# An antibody Fv on the strands and loops of a thioesterase

The starting design was an antibody Fv, placed against a patch of strands and adjoining loops on a thioesterase from a Lachnospiraceae bacterium.

Target: MRKFWQRKKYSMEEGIKGRAESIVTPDKTAISMKSGNLPVYATPAVVALMEQASYESVAPYLEDGEATVGVSMEVKHIAATHENRKVWAESTLTAVDGRRLLFEVIAYDEDKCIAKGSHERVVINIEKFMGK

Starting design: VH: EVQLQESGPSLVKPSQTLSLTCSVTGDSITNHYWSWIRKFPGNKLEYMGYIDDSGSTYYHPSLKSRISITRDTSKNQYYLQLNSVTTEDTATYYCARGAGYYWGQGTSVTVSS VL: DIVLTQSPATLSVTPGDSVSLSCRASQSLMTAIHWYQQKSHESPRLLIKYADELASGIPSRFSGSGSGTDFTLSINSVETEDFGMYFCQQNYEDPFTFGGGTKLEIK

This is the structural model for those sequences.
């Protein structure tokens, strides 16, 4: 009953949304990232953008000395995007189970949905996690 | 400033092929994807298919055996061909950029004997 | 196919009223939904993209909300030019589908 007073003035709840934006630069293509042989937006780069949307969305709700770390990413990359196109990812926090955070994630280019999936992060104490 | 304009016949006989042209100004059809959408009597909308920036196509599964979407990039035009039409294909046909960001004026097509 | 159910089918209102139109999806779309307006004898016009983003040139009395399966188009203080048909559309996965529409009409 007394755990609430130890938290910051707000709590992490389902429905928190994140967004991250990018442009498909040459360094983010599959050929450049060695994830394929075509000059299109790399699946690992899509994953990174989705992760960015997710972790940034919950950062304001963390206690001092905390961070989140990615545990899993399940993604379907369903459409290609060419160089110099705008892309963005969106996340929604769909479950909070203790320190476990579950996100639904989606990515778009200017025309359509290009990827969708789910992502799990865990809240950690930075000092303990880094072995201090 | 993107403009799309449909053209083609307003009357087609059953079992024949419906052919429509979409003329695009203000953008290149090699950018984005370009769609055909139809509206039936009774205000039902159906997304028929599209041609993407690479020239690849997607078709609604119920139309897949009879539909073809093609393009001519030198004319900045793309086309709908719908084979073996029936009276159930009577509709207003629209061309559109993307999901429906810009729409043509629409062309009414009646399939009748 | 993803089914979009719009309600009500018809909404009768007086100019100046504020209204909400519902679109419910058969599965999560996250934010991959658009709203269109079609007036008599006109082509559809994009109002809202990606659930809540107002399209260019659309008056601020229009707004969108929702994510997942339940989405709302709101019109704050309906004007006489707002009467017509309203459709939601998903572009989460092929084949892209439309809702059955809501007719907004004068009371």
């Amino acid at each position: 009953m007394r755990k609430f007073w130890q938290r910051k003035k707000y709590s992490m709840e389902e429905g928190i949304k994140g967004r991250a934006e990018s442009i498909v630069t040459p360094d983010k293509t599959a050929i450049s990232m060695k994830s394929g042989n075509l000059p299109v937006y790399a699946t690992p780069a899509v994953v990174a953008l989705m992760e960015q949307a997710s972790y940034e969305s919950v950062a304001p709700y963390l206690e001092d000395g905390e961070a989140t770390v990615g545990v899993s990413m399940e993604v379907k990359h369903i459409a290609a995007t060419h160089e110099n196109r705008k892309v963005w990812a969106e996340s929604t926090l769909t479950a909070v189970d203790g320190r476990r955070l579950l996100f639904e994630v989606i990515a778009y280019d200017e025309d359509k949905c290009i990827a969708k999936g789910s992502h799990e992060r865990v809240v950690i104490n930075i000092e303990k996690f880094m072995g201090k | 400033e993107v403009q799309l304009q449909e053209s083609g016949p307003s009357l087609v006989k059953p079992s024949q092929t419906l052919s429509l042209t979409c003329s695009v100004t203000g953008d290149s059809i090699t950018n984005h994807y370009w769609s055909w959408i139809r509206k039936f009597p009774g205000n039902k909308l159906e997304y028929m298919g599209y041609i993407d920036d690479s020239g690849s196509t997607y078709y609604h599964p119920s139309l897949k055996s009879r539909i073809s979407i093609t393009r001519d990039t030198s004319k900045n035009q793309y086309y709908l061909q719908l084979n073996s039409v029936t009276t159930e294909d009577t509709a207003t046909y629209y061309c559109a950029r993307g999901a429906g960001y810009y729409w043509g004026q629409g062309t009414s097509v009646t399939v009748s004997s | 196919d993803i089914v979009l159910t719009q309600s009500p089918a018809t909404l009768s209102v007086t100019p100046g009223d504020s209204v909400s139109l519902s679109c419910r999806a058969s599965q999560s779309l996250m934010t991959a939904i658009h709203w269109y307006q079609q007036k008599s004898h006109e082509s559809p016009r994009l109002l809202i993209k990606y659930a809540d983003e107002l399209a260019s040139g659309i008056p601020s009395r229009f707004s969108g909300s929702g994510s997942g399966t339940d989405f709302t188009l709101s019109i704050n203080s309906v004007e006489t030019e707002d009467f017509g048909m309203y459709f939601c559309q998903q572009n989460y996965e092929d084949p892209f589908t439309f809702g059955g529409g809501t007719k907004l009409e004068i009371k």

VL lay across the target's strands, contacting Trp88, Ile106, Tyr108 and Lys116, while VH reached Arg85, Lys112 and the loop residue Asp111. Binder residues are marked VH or VL and numbered sequentially along each chain, not by an antibody scheme; unmarked residues are the target's. Nothing here was measured: the structures were predicted, and every binding outcome was inferred from them.

## The VH loops and CDR-L1

The first mutant, VH Tyr33→Lys/VH Asp52→Tyr/VL Glu93→Arg, was far less likely to bind, by the model. No reliable pose emerged. VH Tyr33 had rested against Asp111 and Lys112, and VL Glu93 had formed a salt bridge with Lys116, whereas VH Asp52 had no consistent partner. Placing positive charges beside both lysines may have caused repulsion, though no swap could be blamed individually.

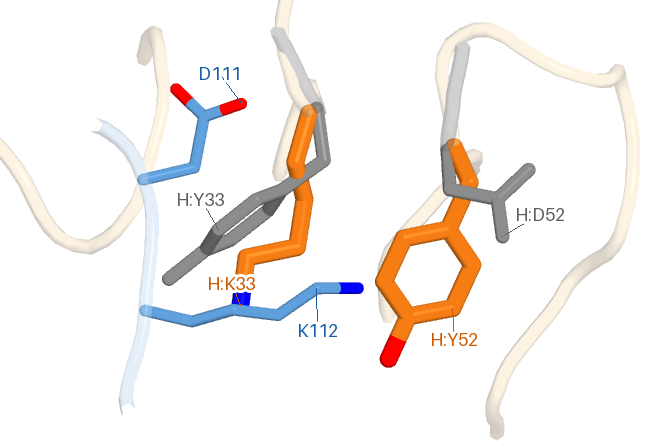
VH Tyr33→Lys/VH Asp52→Tyr overlaid on the earlier pose near Asp111 and Lys112, with old side chains gray, new ones orange and target residues blue. Here and below, any dashes link polar atoms that lie close in one sampled model; the text counts only contacts that most of the models share.

VH Asp53→Leu was predicted to bind more weakly. This CDR-H2 position gave up its salt bridge to Arg85 and leaned on His82 instead. New hydrogen bonds appeared, from the VH Asn31 backbone to Arg85 and from VL Tyr50 to the target's backbone, but apparently the exchange did not pay.

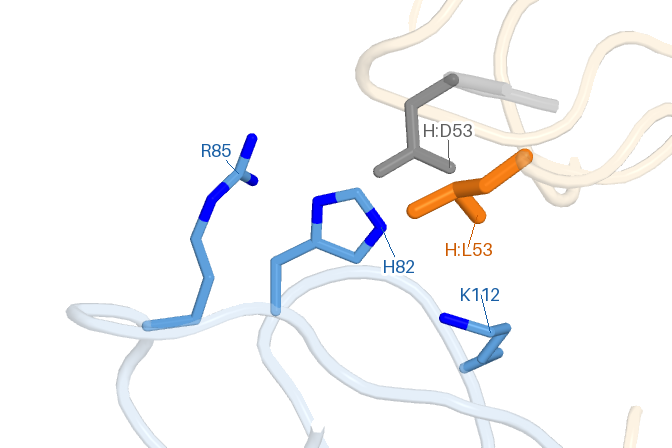
VH Asp53→Leu with His82, Arg85 and Lys112.

With VL Leu29→Tyr/VL Thr31→Ser in CDR-L1, the modelled chance of binding fell sharply. VL Leu29 had only grazed Ile106, while VL Thr31 had hydrogen-bonded to Glu90 and Tyr108. Serine retains a hydroxyl, yet the mutant found no dependable pose; the added ring or the missing methyl may have disturbed the loop.

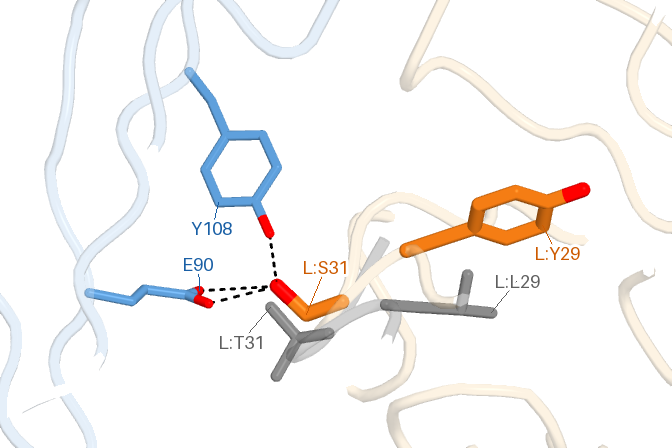
VL Leu29→Tyr/VL Thr31→Ser with Glu90 and Tyr108.

VH Asp53→Phe left predicted binding about the same, and the starting design stayed in place. The ring settled against Ala80 and His82, and VH Tyr50 gained a hydrogen bond to Lys112. The Arg85 salt bridge was therefore dispensable, perhaps because a broad ring compensated better than leucine had.

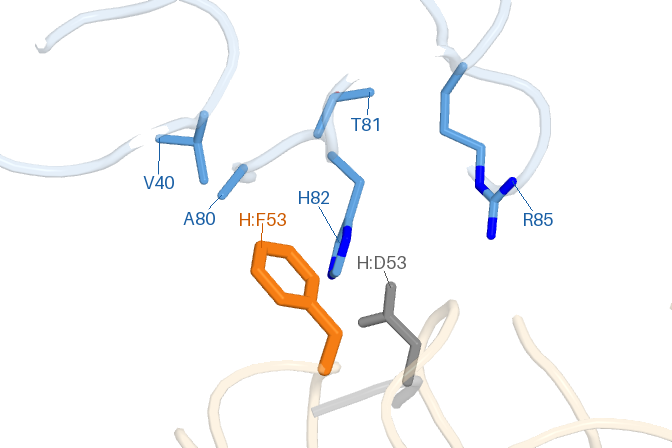
VH Asp53→Phe among Ala80, His82 and Arg85.

## CDR-L1 and CDR-L3 around Ile106

VL Met30→Tyr made binding much less likely, by the model. The flexible methionine had fitted against Ser91, Glu104, Val105 and Ile106, and without it the complex could not be placed with confidence. A rigid ring tipped with a hydroxyl probably suited this stretch of strand poorly.

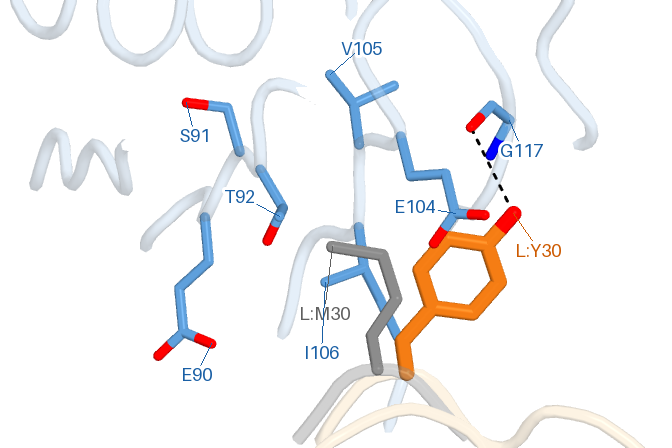
VL Met30→Tyr with Ser91, Glu104, Val105 and Ile106.

For VL Tyr92→Glu, the prediction was far weaker binding. This CDR-L3 tyrosine had covered Ile106 and Lys116, while its backbone hydrogen-bonded to the lysine. Glutamate could in principle pair with Lys116, but no convincing pose remained, suggesting that the ring's broad surface mattered more than an extra charge.

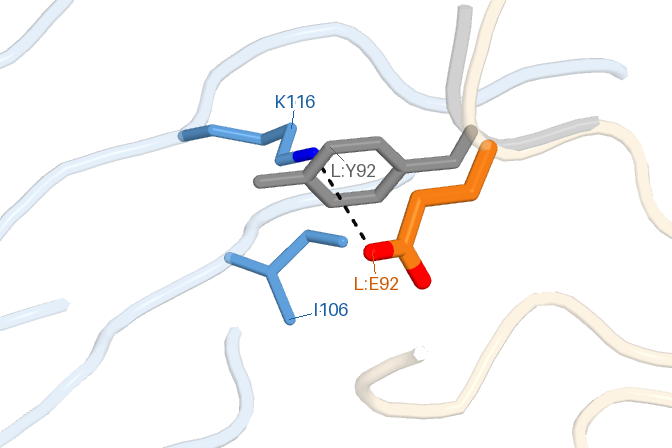
VL Tyr92→Glu beside Ile106 and Lys116.

The double mutant VL Leu29→Met/VL Tyr92→Gln was also much less likely to bind in the model. Both original residues had touched Ile106, the leucine only lightly, and the mutant had no settled pose. That fitted a need for the ring, although the methionine may have contributed.

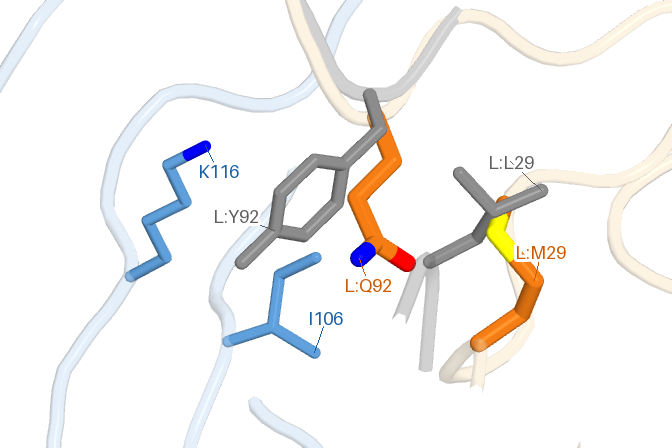
VL Leu29→Met/VL Tyr92→Gln beside Ile106 and Lys116.

## CDR-H3, CDR-L3 and their neighbors

VH Tyr101→Leu/VL Asn91→Phe was predicted to bind far more tightly and became the best design so far. Both old side chains had merely skimmed the target. Now VL Phe91 lay against Tyr108 and Cys113, and VH Leu101 against Asp111. VH Arg97 also gained a salt bridge to Asp111, and the VL Thr31 backbone a hydrogen bond to Tyr108. Filling a loose part of the interface plausibly helped, but the two swaps' shares could not be separated.

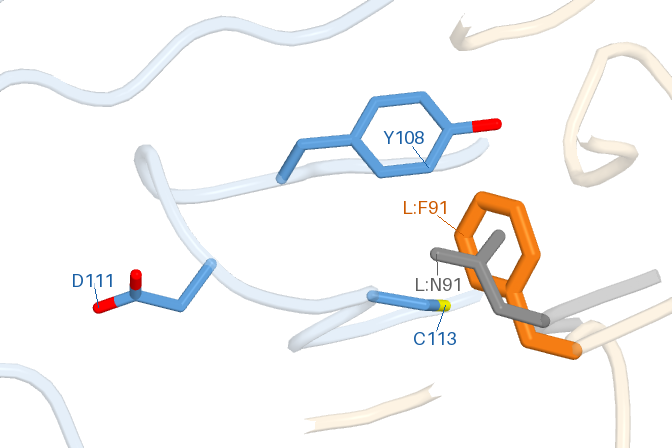
VL Asn91→Phe with Tyr108, Asp111 and Cys113.

On that background, VH Gly98→Gln/VH Ala99→Gly/VL Glu93→Asp raised the modelled likelihood of binding, and all three swaps were kept. Neither CDR-H3 position had held a steady contact before. VH Gly99 now made a backbone-to-backbone hydrogen bond with Asp111, perhaps helped by glycine's flexibility, and VH Gln98 brushed Asp111 and Lys112. VL Asp93 preserved the Lys116 salt bridge. VH Tyr33 reached Ala79, while VH Arg97 lost its bridge and VH His32 its packing on Asp111.

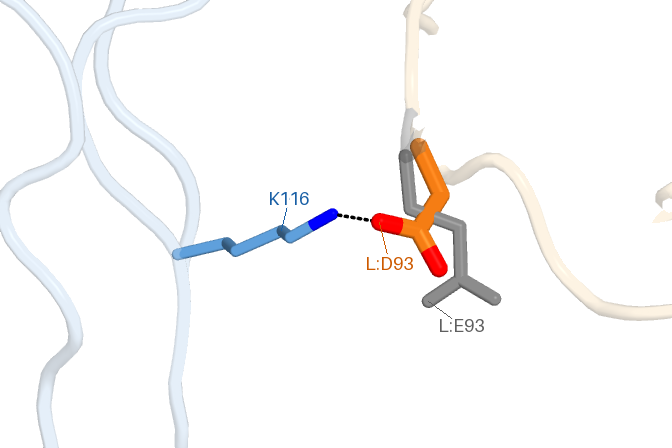
VL Glu93→Asp opposite Lys116.

Predicted binding weakened greatly with VH Asp53→Pro/VL Tyr92→Ile. Proline replaced what was by then a hydrogen bond to His82 with simple packing, while isoleucine kept the tyrosine's contacts with Ile106 and Lys116. Elsewhere, VH His32 gained contacts, while VH Tyr33, VL Met30 and VL Tyr50 lost some. These modest shifts did not explain so large a drop.

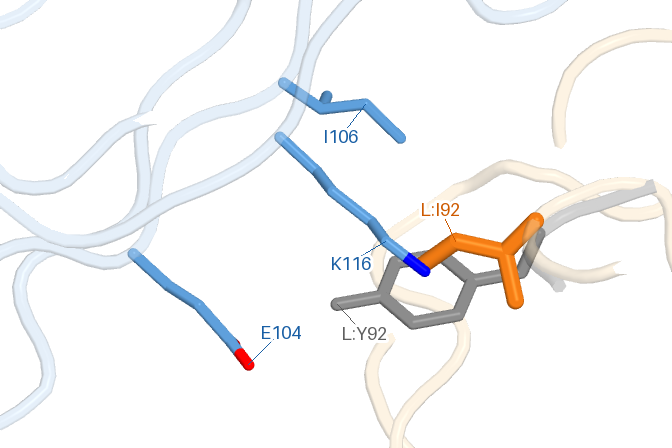
VL Tyr92→Ile with Glu104, Ile106 and Lys116.

By the model, VL Ala32→Phe/VL Phe91→Asp was far less likely to bind than the best design so far. Both original residues had sat against Tyr108, the alanine also hydrogen-bonding to it through its backbone. The mutant's placement was uncertain. Crowding at one position, a charge replacing a hydrophobic ring at the other, or both could have been responsible.

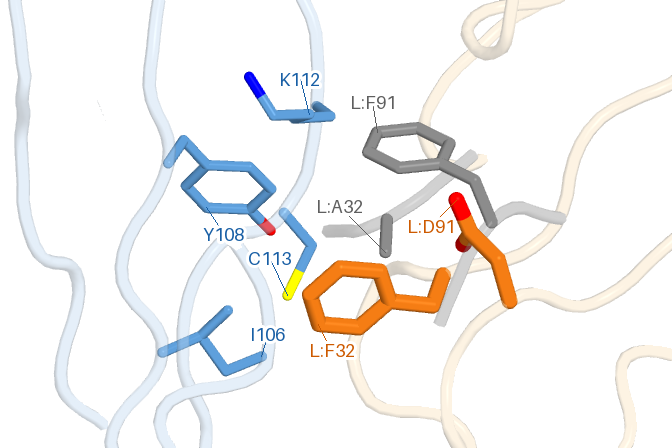
VL Ala32→Phe/VL Phe91→Asp with Ile106, Tyr108, Lys112 and Cys113.

## The VL loops from Trp88 to Lys116

VL Tyr50→Phe, in CDR-L2, tightened predicted binding and was carried forward. The tyrosine had lain on Trp88 and Tyr108 and, by this stage, hydrogen-bonded to the backbone of Asp109 and Glu110. Phenylalanine lost those bonds, kept both aromatic contacts and added packing against Glu110. Burying a hydroxyl means stripping away its water, and here the hydrogen bonds may not have repaid that cost.

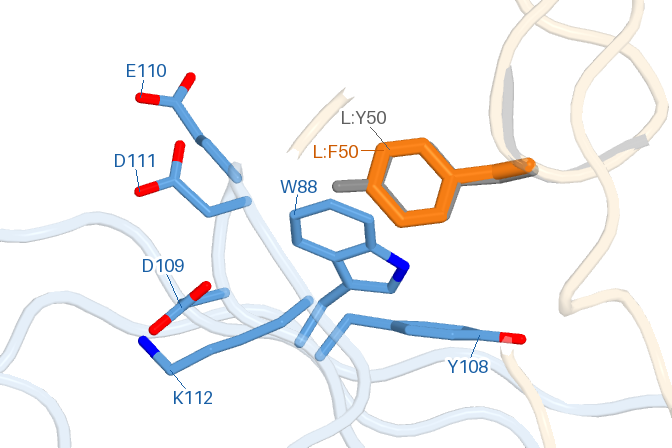
VL Tyr50→Phe with Trp88, Tyr108, Asp109 and Glu110.

The mutant VL Met30→Phe/VL Phe50→Tyr was expected to bind more weakly. VL Phe30 still covered Glu104, Val105 and Ile106 but missed Ser91, and VL Ser28 lost its hydrogen bond to Glu104. VL Tyr50 recovered its bonds to the target's backbone. Since that swap undid the previous gain, the phenylalanine's own effect stayed unclear, although it showed that a ring could fit at VL position 30.

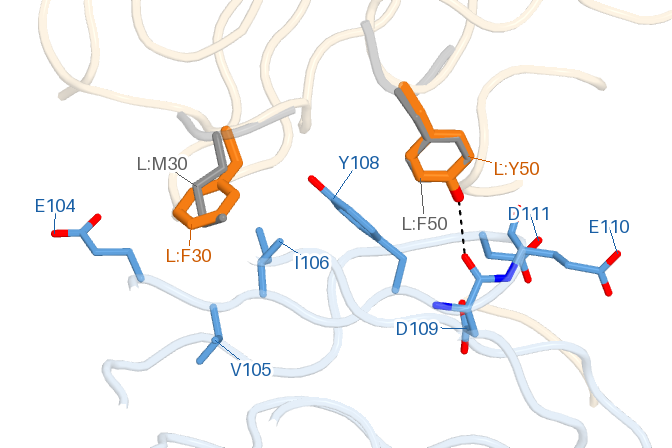
VL Met30→Phe/VL Phe50→Tyr with Glu104, Val105, Ile106, Tyr108, Asp109 and Glu110.

VL Asp93→Glu made little difference to the predicted binding and was not kept. Either acid formed the salt bridge with Lys116. This suggested that the gain from the earlier triple mutant had come mainly from its CDR-H3 swaps.

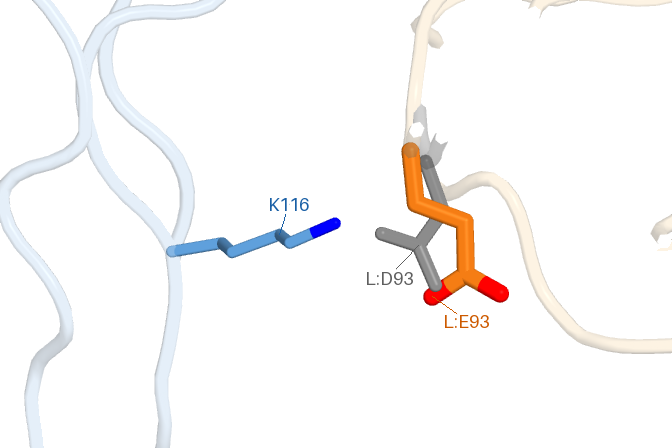
VL Asp93→Glu opposite Lys116.

After VL Thr31→Ala/VL Phe91→Gln/VL Tyr92→Thr, the model rated binding much less likely. These swaps removed the hydroxyl that had served Glu90 and Tyr108, the ring against Tyr108, Lys112 and Cys113, and the ring over Ile106 and Lys116. No trustworthy pose was left, presumably because so much of the strand contact went at once.

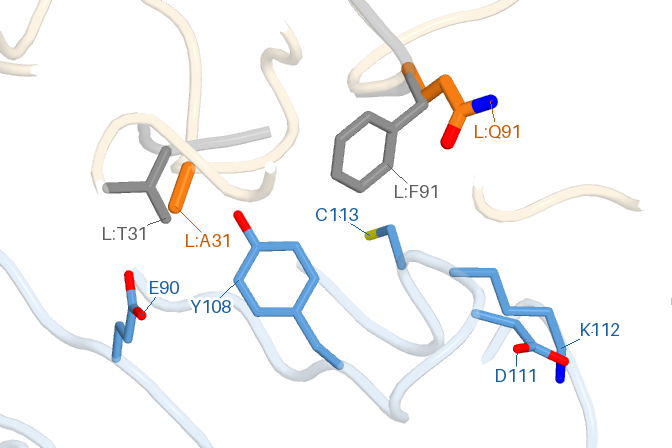
VL Thr31→Ala/VL Phe91→Gln overlaid on the earlier pose, with Glu90, Tyr108, Lys112 and Cys113.

## CDR-H1 and CDR-H3 beside Asp111

VH His32→Tyr/VH Tyr33→Val was about as likely to bind as the best design so far, by the model, and did not replace it. The histidine's hydrogen bond to Asp111 gave way to glancing contacts with Arg85 and Asp111, and valine kept Lys112 but no longer reached Ala79. CDR-H1 thus seemed fairly tolerant.

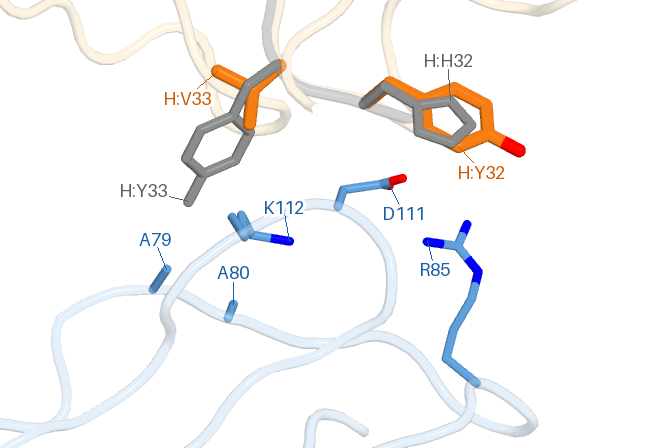
VH His32→Tyr/VH Tyr33→Val with Ala79, Arg85, Asp111 and Lys112.

VH Gln98→Asn/VH Gly99→Pro lowered the predicted affinity. Asparagine gained a hydrogen bond to the Asp111 backbone, but proline, which lacks a backbone NH, lost the glycine's bond and only grazed that residue. VL Phe50 also lost contact with Glu110, VL Phe91 with Cys113 and VH Tyr33 with Ala79. A stiffer CDR-H3 may have shifted the surrounding fit.

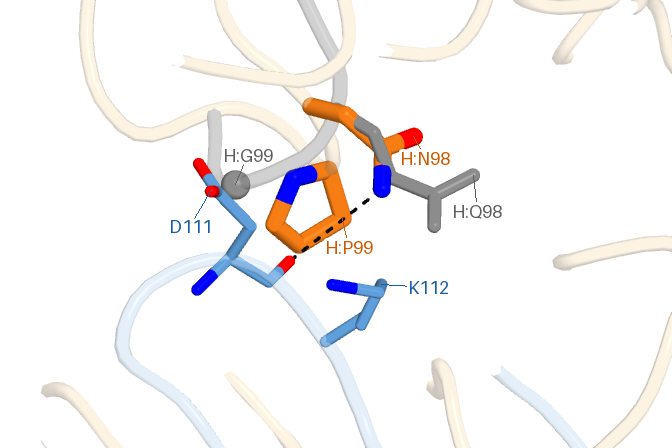
VH Gln98→Asn/VH Gly99→Pro with Asp111 and Lys112.

## The whole interface

The best design overall carried VH Gly98→Gln/Ala99→Gly/Tyr101→Leu and VL Tyr50→Phe/Asn91→Phe/Glu93→Asp. It was predicted to bind far more tightly than the start, and its interface was modelled with confidence.

Final design: VH: EVQLQESGPSLVKPSQTLSLTCSVTGDSITNHYWSWIRKFPGNKLEYMGYIDDSGSTYYHPSLKSRISITRDTSKNQYYLQLNSVTTEDTATYYCARQGGLYWGQGTSVTVSS VL: DIVLTQSPATLSVTPGDSVSLSCRASQSLMTAIHWYQQKSHESPRLLIKFADELASGIPSRFSGSGSGTDFTLSINSVETEDFGMYFCQQFYDDPFTFGGGTKLEIK

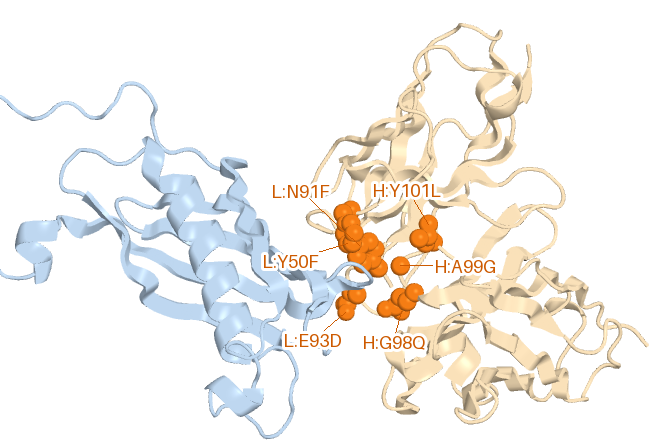
The final complex, with the target pale blue, the binder pale orange and side chains that differ from the start as orange spheres.

The predictions favored hydrophobic cover of the target's strands, mostly from VL: phenylalanine at VL 50 against Trp88 and Tyr108, phenylalanine at VL 91 against Tyr108 and Cys113, tyrosine at VL 92 over Ile106 and Lys116, and methionine at VL 30. Either acid at VL 93 suited Lys116. The best design also kept VL Thr31 for Glu90 and Tyr108, a small VL Ala32, and VH Leu101 and Gly99, the glycine bonding to the Asp111 backbone. These last four were only ever changed in combination. VH 32 and 33 allowed more freedom, and VH 53 accepted phenylalanine, though leucine fared worse.

The predictions argued most directly against tyrosine at VL 30 or 50 and glutamate at VL 92. Mixed swaps also cautioned against polar residues at VL 91, proline at VH 53 or 99, and positive charges facing Lys112 and Lys116.